Engineer: How does a small protein grip a patch where water-avoiding side chains lie among charged and polar ones? That is the problem at this site on an NAD-dependent epimerase/dehydratase domain-containing protein, and the starting design is a 67-residue minibinder.

Target sequence: MKILILGAGDLGTEAGLRFVAAGHQVTAWRRRTELLPATFAAQRVDLGDPAADWPRIDAETDTVVFTPAAPERSESAYRRTYLQAVRRLAQTLVRDGVAPRRVLLVSSTAVYGDAGGGWISEGDPVSPQTPTAKILAETETLVRETLNHAVVLRLSGIYGPGRNHLVNQLKNGTARRPERTTWTNRIHRDDAAAAIVHLCTMDAAPEPLYLGVDHEPADLAEVQGFLAEQLGVAAPMPGETAVSRGGDRRLSNARLLSTGFTFTFPSYREGYASVLAGDGVRHP

Starting binder: MRFSDDERFRNSFFARLIIEFVTEEELEELVRDSADNPKRRRFFELMLEYLKKFSREELKEFLKKLG

Predicted starting complex, target first:
């Protein structure tokens, strides 16, 4: 199949490499195409530039993966790289006469709010609390209303090679342990990429929405304790932490599992063990 | 002109995108640029006729009723 990846950063590049390994042809659109693997066809596009001309989409494009990375965490950057870029994609699909069999939008579980430690699944309403989460929710609505057959994959906190904020906080002594249970949710970058490929290539018709999260929502203090032990550093002192954005909740991966998807890193234990062993690379 | 089942799916896909994202002026350009593809040109001509007869809101509601 011919795959177009819009915004091939770390996640999009890993997904692209997995598409190639499965025998598919990958074209990736990004600003810095020199950073892409030689096995991709590459086209320079700034998805956030309203004046940019978009290149022609190959007439045989089967699958479009939309994984933009905003250059900064601001409302205006998210509006350009998500909402405006979806508009541009739609106009370009009409211009070039391309109706892909599959469109996949990577979104975020940041669109959910607090649940008092309760479980959230795909059937639960969004409650975006930040300007960027509101833009993502608007983008999802636009995609569902105009790009029917599109799949939205909401990813939880991505960790992996070179993406290890919590590890760094423990190493530099700035981590603080909440005194009450504070549920956290995550997915290893490799599993996020594998889920993208799975949802685009599986035989059964996908549902319109999936949560990408590993098997084990975990209390932050427990994750911190595991990492401190593995790193050989002191356990964090009690205190306030910034991880409560979006609230206290546990995210269900049951819908993704029902497709036959299997995780390489089912919990933070396996995933962080791999990170700490130096496995894998973060794509530039 | 009659369209196959695959062409009807593609045309429904493009109709949703045109109604939301394409101006009448841009659609007129697409008609002119489709001289070498009679089915594509005819589809854009039909879309332009609908946009002249109905509001975009009315067309969006019509598409929702079709499922």
């Amino acid at each position: 199949m011919k795959i177009l990846i819009l915004g091939a950063g770390d996640l999009g590049t890993e997904a692209g490499l997995r598409f190639v390994a499965a025998g598919h042809q990958v074209t990736a659109w990004r600003r810095r195409t020199e950073l892409l693997p030689a096995t991709f066809a590459a086209q320079r596009v700034d998805l956030g530039d309203p004046a940019a001309d978009w290149p022609r989409i190959d007439a045989e494009t089967d699958t479009v993966v939309f994984t933009p990375a905003a250059p900064e965490r601001s409302e205006s950057a998210y509006r350009r790289t998500y909402l405006q870029a979806v508009r541009r994609l739609a106009q370009t699909l009409v211009r070039d006469g391309v109706a892909p069999r599959r469109v996949l939008l990577v979104s975020s579980t940041a669109v959910y709010g607090d649940a008092g430690g309760g479980w959230i699944s795909e059937g639960d309403p969004v409650s975006p609390q930040t300007p960027t989460a509101k833009i993502l929710a608007e983008t999802e609505t636009l995609v569902r209303e105009t790009l029917n057959h599109a799949v939205v994959l909401r990813l939880s906190g991505i960790y992996g090679p070179g993406r290890n904020h919590l590890v760094n906080q423990l190493k530099n002594g700035t981590a603080r342990r909440p005194e009450r249970t504070t549920w956290t949710n995550r997915i290893h970058r490799d599993d996020a990429a594998a889920a993208i490929v799975h949802l685009c290539t599986m035989d059964a018709a996908p549902e319109p929405l999936y949560l990408g999260v590993d098997h084990e929502p975990a209390d932050l203090a427990e994750v911190q304790g595991f990492l401190a032990e593995q790193l050989g550093v002191a356990a964090p002192m009690p205190g306030e932490t910034a991880v409560s954005r979006g609230g206290d909740r546990r995210l269900s991966n049951a819908r993704l599992l029902s497709t036959g998807f299997t995780f390489t890193f089912p919990s933070y234990r396996e995933g962080y063990a791999s990170v700490l062993a130096g496995d894998g690379v973060r794509h530039p | 002109m009659r369209f196959s089942d695959d062409e009807r799916f593609r045309n429904s896909f493009f109709a949703r995108l045109i109604i939301e994202f394409v101006t009448e002026e841009e659609l007129e350009e697409l008609v002119r640029d489709s001289a070498d593809n009679p089915k594509r040109r005819r589809f854009f001509e039909l879309m332009l006729e609908y946009l002249k007869k109905f509001s975009r809101e009315e067309l969006k509601e019509f598409l929702k009723k079709l499922g």

Analyst: Every structure and binding verdict here comes from computation, not measurement. The target residues at this site are numbered 87 and up, so lower numbers always mean the binder. The binder's first helix lays Phe13, Phe14, Leu17 and Phe21 across two target helices and their adjoining loops, around Leu93, Val94, Ala99 and Leu147. Its third helix adds Arg40 and Phe44. Each variant is built on, and compared with, the current lead.

Engineer: Would the R8Q, E20F and V22F variant hurt the binder's grip?

Analyst: Yes, predicted binding weakens greatly. In the lead, Glu20 rests on target Leu142 and Thr146, loop residue Val22 grazes Val94, and Arg8 has no lasting contact. The variant cannot be placed reliably on the target, so its contacts offer no explanation.

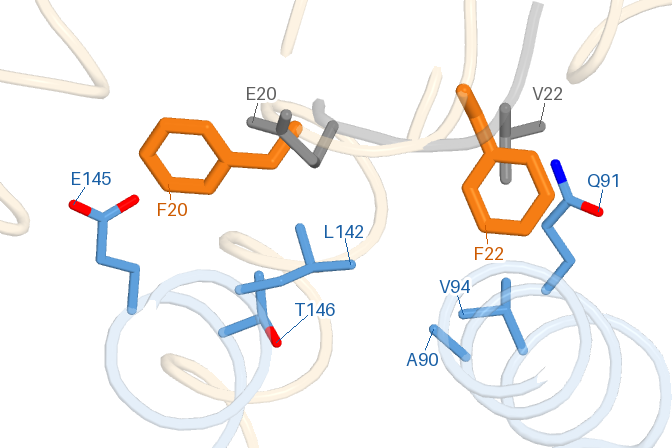
E20F and V22F are shown with old side chains gray and new ones orange, near target Gln91, Val94, Leu142 and Thr146 in blue. Dashes in these pictures mark polar contacts in a single prediction; the text goes by what most predictions agree on, which may be fewer bonds.

Engineer: Are F14D, R16K and F21W expected to increase affinity?

Analyst: No, a large decrease is expected, with no dependable bound structure. The lead's Phe14 covers target Val94 and the Gly97 to Ala99 loop, Arg16 meets Asn148, and Phe21 spans both target helices. Burying aspartate's charge or fitting a bulkier tryptophan could be costly, but neither edit is isolated.

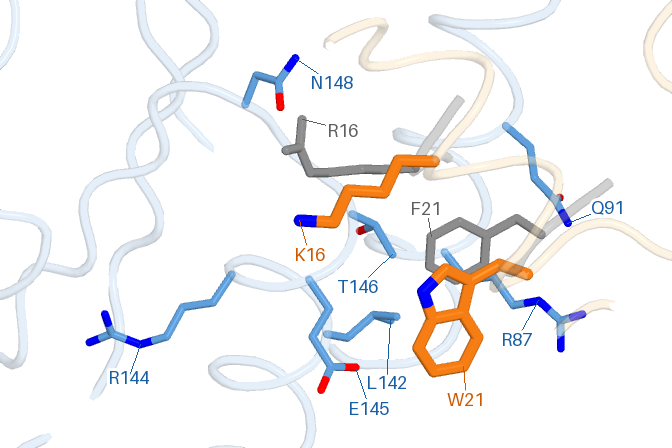
F21W and R16K are shown near target Arg87, Gln91, Thr146 and Asn148.

Engineer: Do E26K and R40H make this a weaker binder?

Analyst: Yes, it is predicted to be weaker. Arg40 hydrogen-bonds to the backbone of target Arg95, whereas the shorter histidine just rests against Gly97. Position 26, in the second helix, loses its faint touch on Gln91. The missing hydrogen bond may matter, though contacts also shift elsewhere.

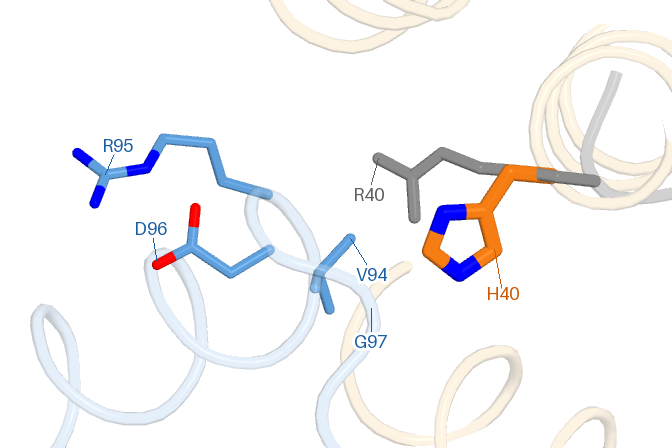
R40H is shown beside target Val94, Arg95, Asp96 and Gly97.

Engineer: Classify the F14V and E26V variant as affinity-enhancing, affinity-reducing or neutral.

Analyst: Strongly affinity-reducing, by prediction. Val14 keeps target Val94 but no longer reaches Gly97, Val98 or Ala99, and Val26 makes no stable contact. Binder Arg10 and Arg40 also lose their hydrogen bonds to the target backbone. Valine is nonpolar, but probably too small to replace the ring.

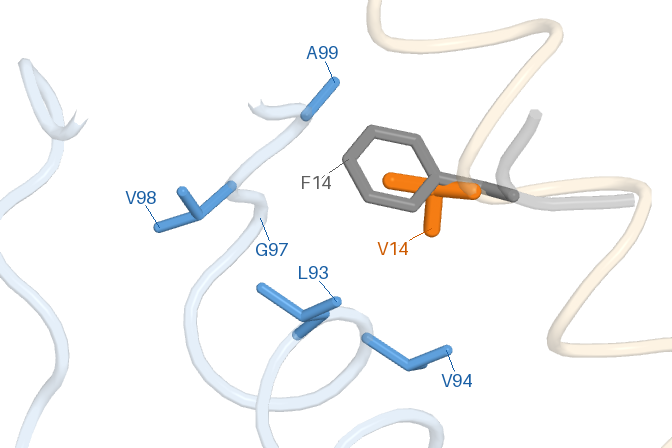
F14V is shown with target Val94, Gly97, Val98 and Ala99.

Engineer: After F14Y, L17H and E20R, does the binder attach better?

Analyst: No, it is modelled to attach far less well, with no trustworthy placement. Leu17 normally sits among target Ala90, Leu93, Val94, Thr146 and Leu147. A polar histidine plausibly suits that mostly oily pocket poorly, although the hydroxyl added at 14 and the charge reversal at 20 may contribute.

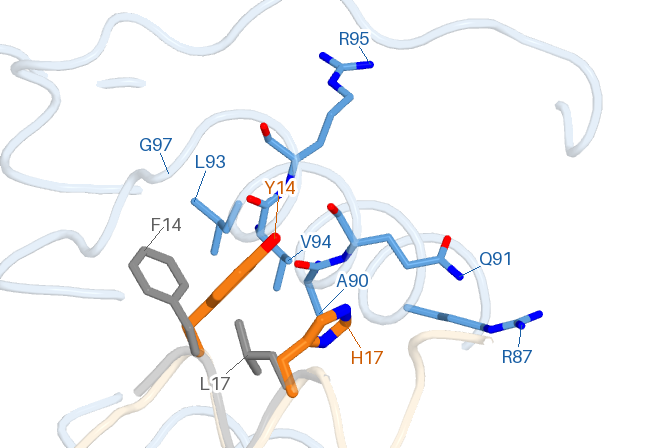
F14Y and L17H are overlaid on the earlier design's pose, near target Ala90, Leu93, Val94 and Gly97.

Engineer: True or false: F9D, F14V and R16K would cost some binding.

Analyst: True, predicted binding drops. Asp9 gives up the contact Phe9 makes with target His149, and Val14 misses Val98 and Ala99. Lys16 gains hydrogen bonds to Asn148 and the Glu145 backbone, but these apparently cannot offset the lost packing and the hydrogen bonds lost elsewhere.

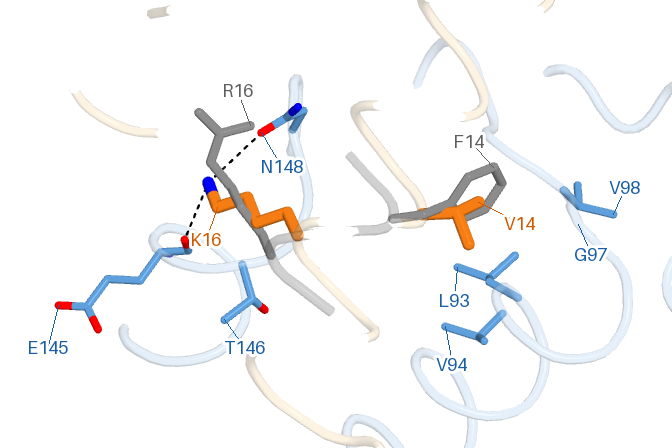
F14V and R16K are shown with target Val94, Gly97, Glu145 and Asn148.

Engineer: Would F9Y with F13L loosen the grip?

Analyst: No, binding is predicted to hold steady, and the lead stays. Leu13 keeps target Ala99 and Leu147 but loses Leu93 and Pro100. Tyr9 retains His149 and adds a hydrogen bond to the Pro100 backbone. The edits may offset each other, or each may matter little.

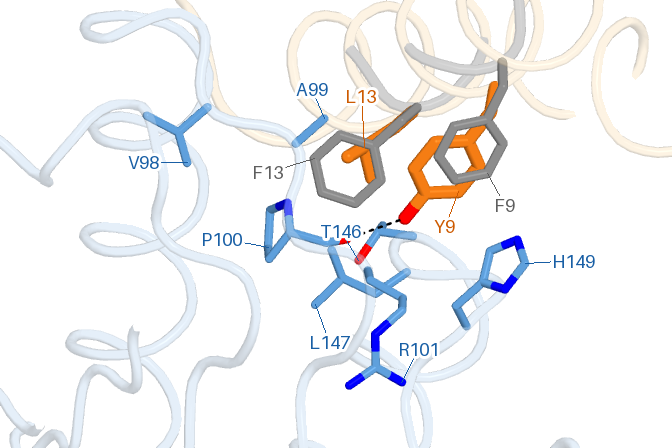
F13L and F9Y are shown near target Ala99, Pro100, Leu147 and His149.

Engineer: Are R10K and E20F expected to raise affinity?

Analyst: Yes, an increase is expected, and this becomes the current lead. Phe20 lies against target Glu145 and Thr146, where glutamate lay against Leu142 and Thr146, and binder Arg16 now hydrogen-bonds to the Glu145 backbone. Lys10 loses arginine's bond to Gly97 and only brushes Ala99. Replacing a negative charge near Glu145 with a broad ring may be what helps.

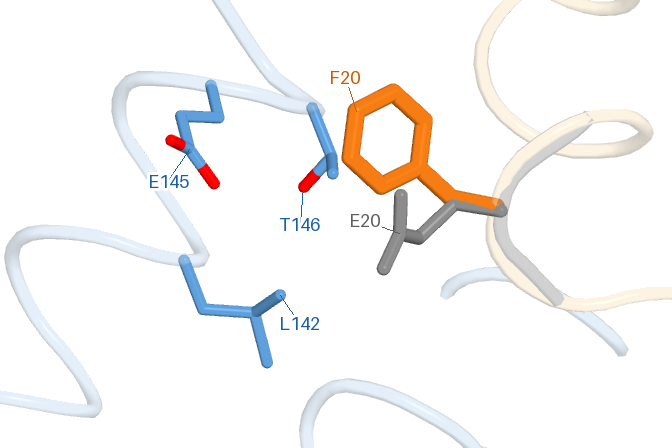
E20F is shown with target Leu142, Glu145 and Thr146.

Engineer: Do F14Y, F20H and V22F weaken the binder?

Analyst: Yes, it is predicted to be much weaker, with no reliable binding arrangement. The edits alter the ring on target Val94 and its loop, the ring on Glu145 and Thr146, and a valine skimming Gln91. Tyr14 again accompanies a large loss, suggesting that its hydroxyl fits poorly.

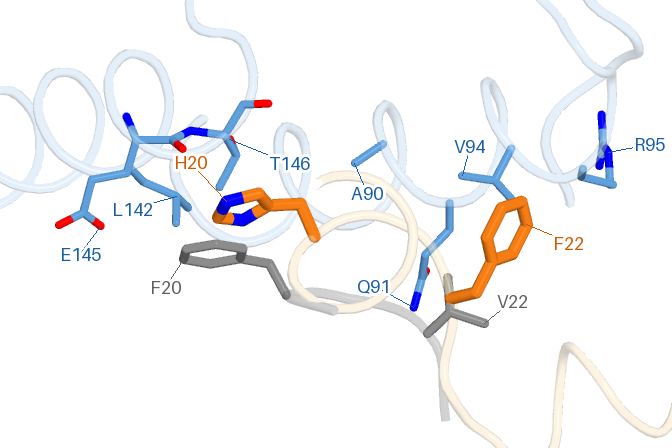
F20H and V22F are overlaid on the earlier design's pose, near target Gln91, Val94, Glu145 and Thr146.

Engineer: Is the F9Y, V22F and E61A variant affinity-enhancing, affinity-reducing or neutral?

Analyst: Affinity-enhancing in the prediction, so all three edits carry forward. Phe22 reaches from its loop onto target Gln91 and Val94, where valine hardly meets Gln91. Tyr9 trades His149 for a light touch on Pro100, and position 61, in the fourth helix, stays off the interface. The added ring at 22 is the likeliest cause, though it is not isolated.

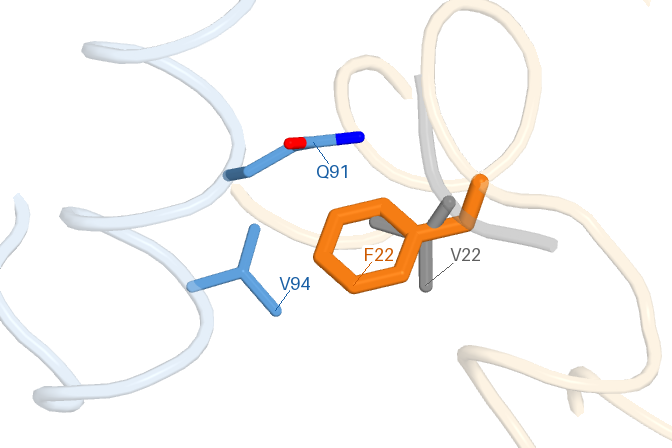
V22F is shown beside target Gln91 and Val94.

Engineer: True or false: F13Y, E26N and L30D would sacrifice binding.

Analyst: True, much of the computed binding is lost, and no credible complex emerges. Phe13 sits among nonpolar target Leu93, Ala99, Pro100 and Leu147, where a hydroxyl might lack a partner. Glu26 only skims Gln91, and Leu30 skims Val94 and Arg95, but their replacements could unsettle the binder's second helix.

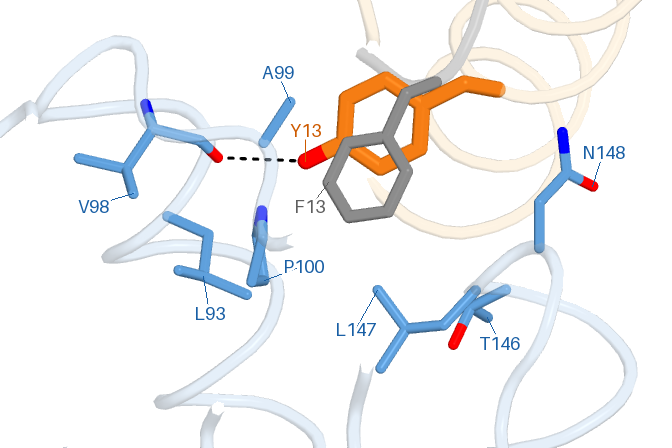
F13Y is shown among target Leu93, Ala99, Pro100 and Leu147.

Engineer: Would K10R and A15G hurt the grip?

Analyst: No, modelled binding holds steady, and neither edit is kept. Arg10 regains its hydrogen bond to the target Gly97 backbone, while position 15 has no lasting contact either way. That bond seems dispensable, unless glycine masks a benefit, which also points toward Phe20 as the source of the earlier gain.

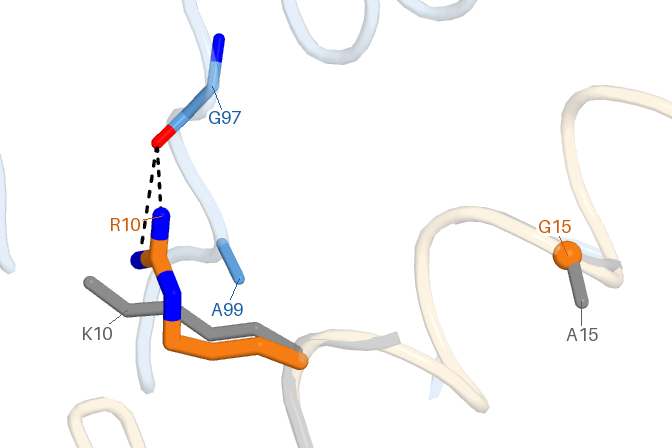
K10R and A15G are shown with target Gly97 and Ala99.

Engineer: Should M1I and R16K increase affinity?

Analyst: No, a large decrease is expected, and the binder's placement becomes uncertain. The lead's Arg16 bonds to the target Glu145 backbone and leans on Thr146, while Met1 has no regular contact. Lysine makes those same contacts in an earlier variant, so they do not explain this loss.

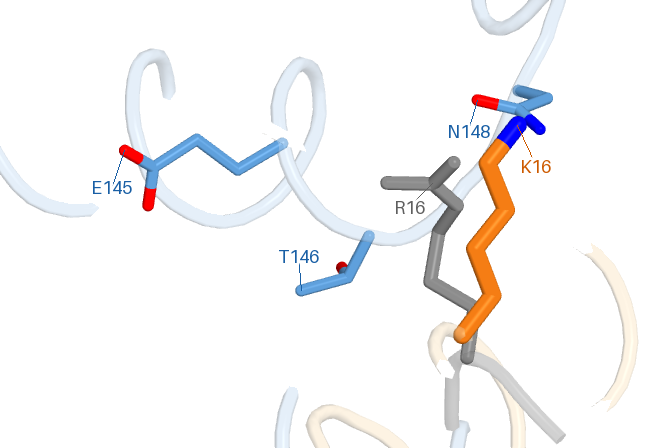
R16K is overlaid on the earlier design's pose, near target Glu145, Thr146 and Asn148.

Engineer: Do T23S and Y50A make it a weaker binder?

Analyst: No, predicted binding is about unchanged, and the lead stays. Neither loop position 23 nor third-helix position 50 engages the target, before or after. Binder Phe20 slips off target Glu145 at no evident cost.

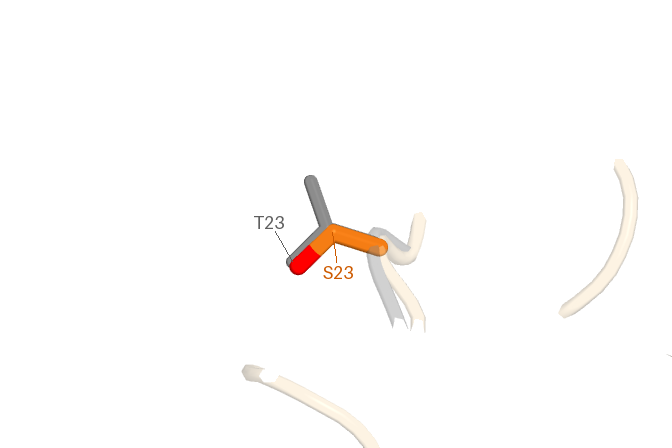
T23S is shown with no target residue near enough to draw.

Engineer: Does it attach better after F13Y, L17F and F21W?

Analyst: No, it is predicted to attach far less well, without a convincing bound structure. The lead's Phe13 and Leu17 share target Leu93 and Leu147, while Phe21 meets Arg87, Ala90, Leu142 and Thr146. All three replacements are larger, so crowding is a reasonable guess.

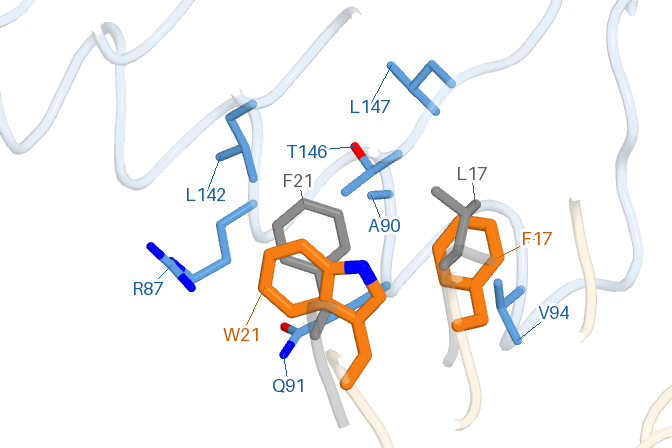
F21W and L17F are shown with target Arg87, Ala90, Val94, Leu142 and Leu147.

Engineer: True or false: F14V and L17A would cost binding.

Analyst: True, the predicted loss is large. Val14 holds only target Val94, and Ala17 scarcely reaches Ala90, Val94 and Thr146, losing Leu93 and Leu147 altogether. Binder Tyr9 picks up Ala99 and a bond to the Pro100 backbone, but these seem unable to compensate for a hollowed center.

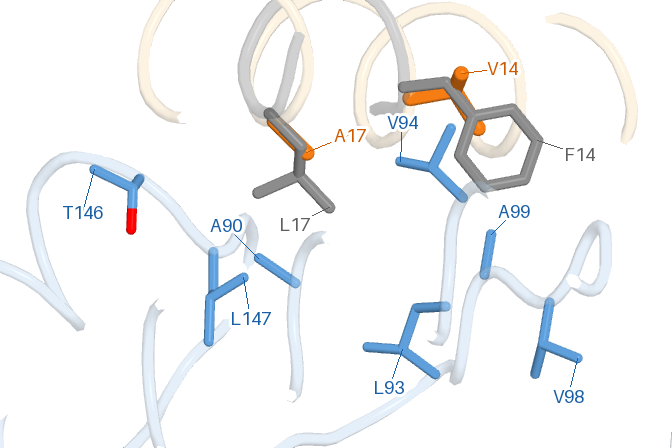
L17A and F14V are shown with target Ala90, Leu93, Val94, Ala99 and Leu147.

Engineer: Would F14W and F22E hurt the grip?

Analyst: Yes, computed binding weakens sharply, leaving no dependable placement. Tryptophan may be too bulky for Phe14's seat by the target's Gly97 to Ala99 loop, and Glu22 puts a charge where a ring covered Gln91 and Val94. Either or both could be responsible.

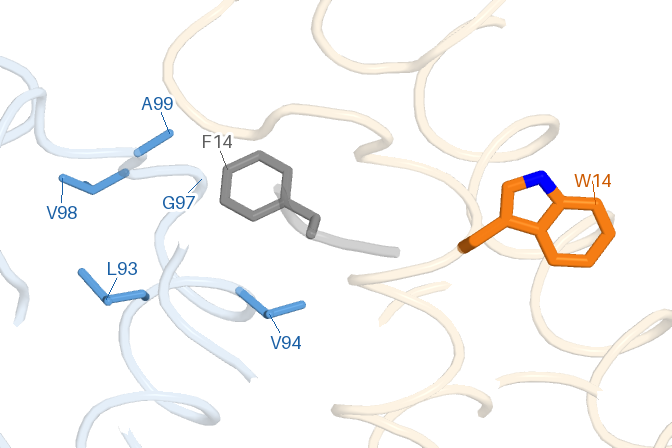
F14W is overlaid on the earlier design's pose, near target Val94, Gly97, Val98 and Ala99.

Engineer: Which design is best overall?

Analyst: The one carrying F9Y, R10K, E20F, V22F and E61A, which is predicted to bind far better than the start, with a confidently modelled interface.

Final binder: MRFSDDERYKNSFFARLIIFFFTEEELEELVRDSADNPKRRRFFELMLEYLKKFSREELKAFLKKLG

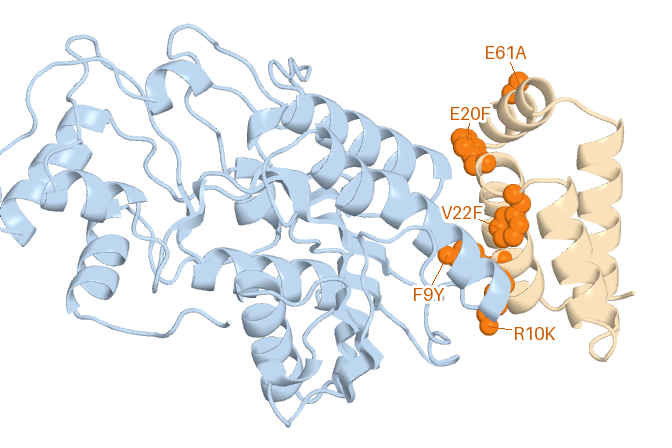
The final complex is shown with the target pale blue, the binder pale orange and the side chains that differ from the start as orange spheres.

Engineer: What does this target want from a binder?

Analyst: The predictions favor a closely fitted nonpolar face: Phe13 by target Pro100 and Leu147, Phe14 over Val94 and the following loop, Leu17 in the center, and Phe21 between Ala90 and Leu142. Leucine is tolerated at 13, at least alongside Tyr9. Phenylalanines at 20 and 22 appear to extend that face, while binder Ile18 and Phe44 help cover target Val94. At the rim, Arg16 and Arg40 supply long side chains that hydrogen-bond to the target backbone.

The predictions disfavor replacing Phe14 or Leu17 with smaller, larger or more polar residues, as well as variants carrying Tyr13, Lys16, Trp21, Glu22 or His40. Because the edits come in groups, each preference is an inference, but together they favor preserving the nonpolar center and adding packing at its edges.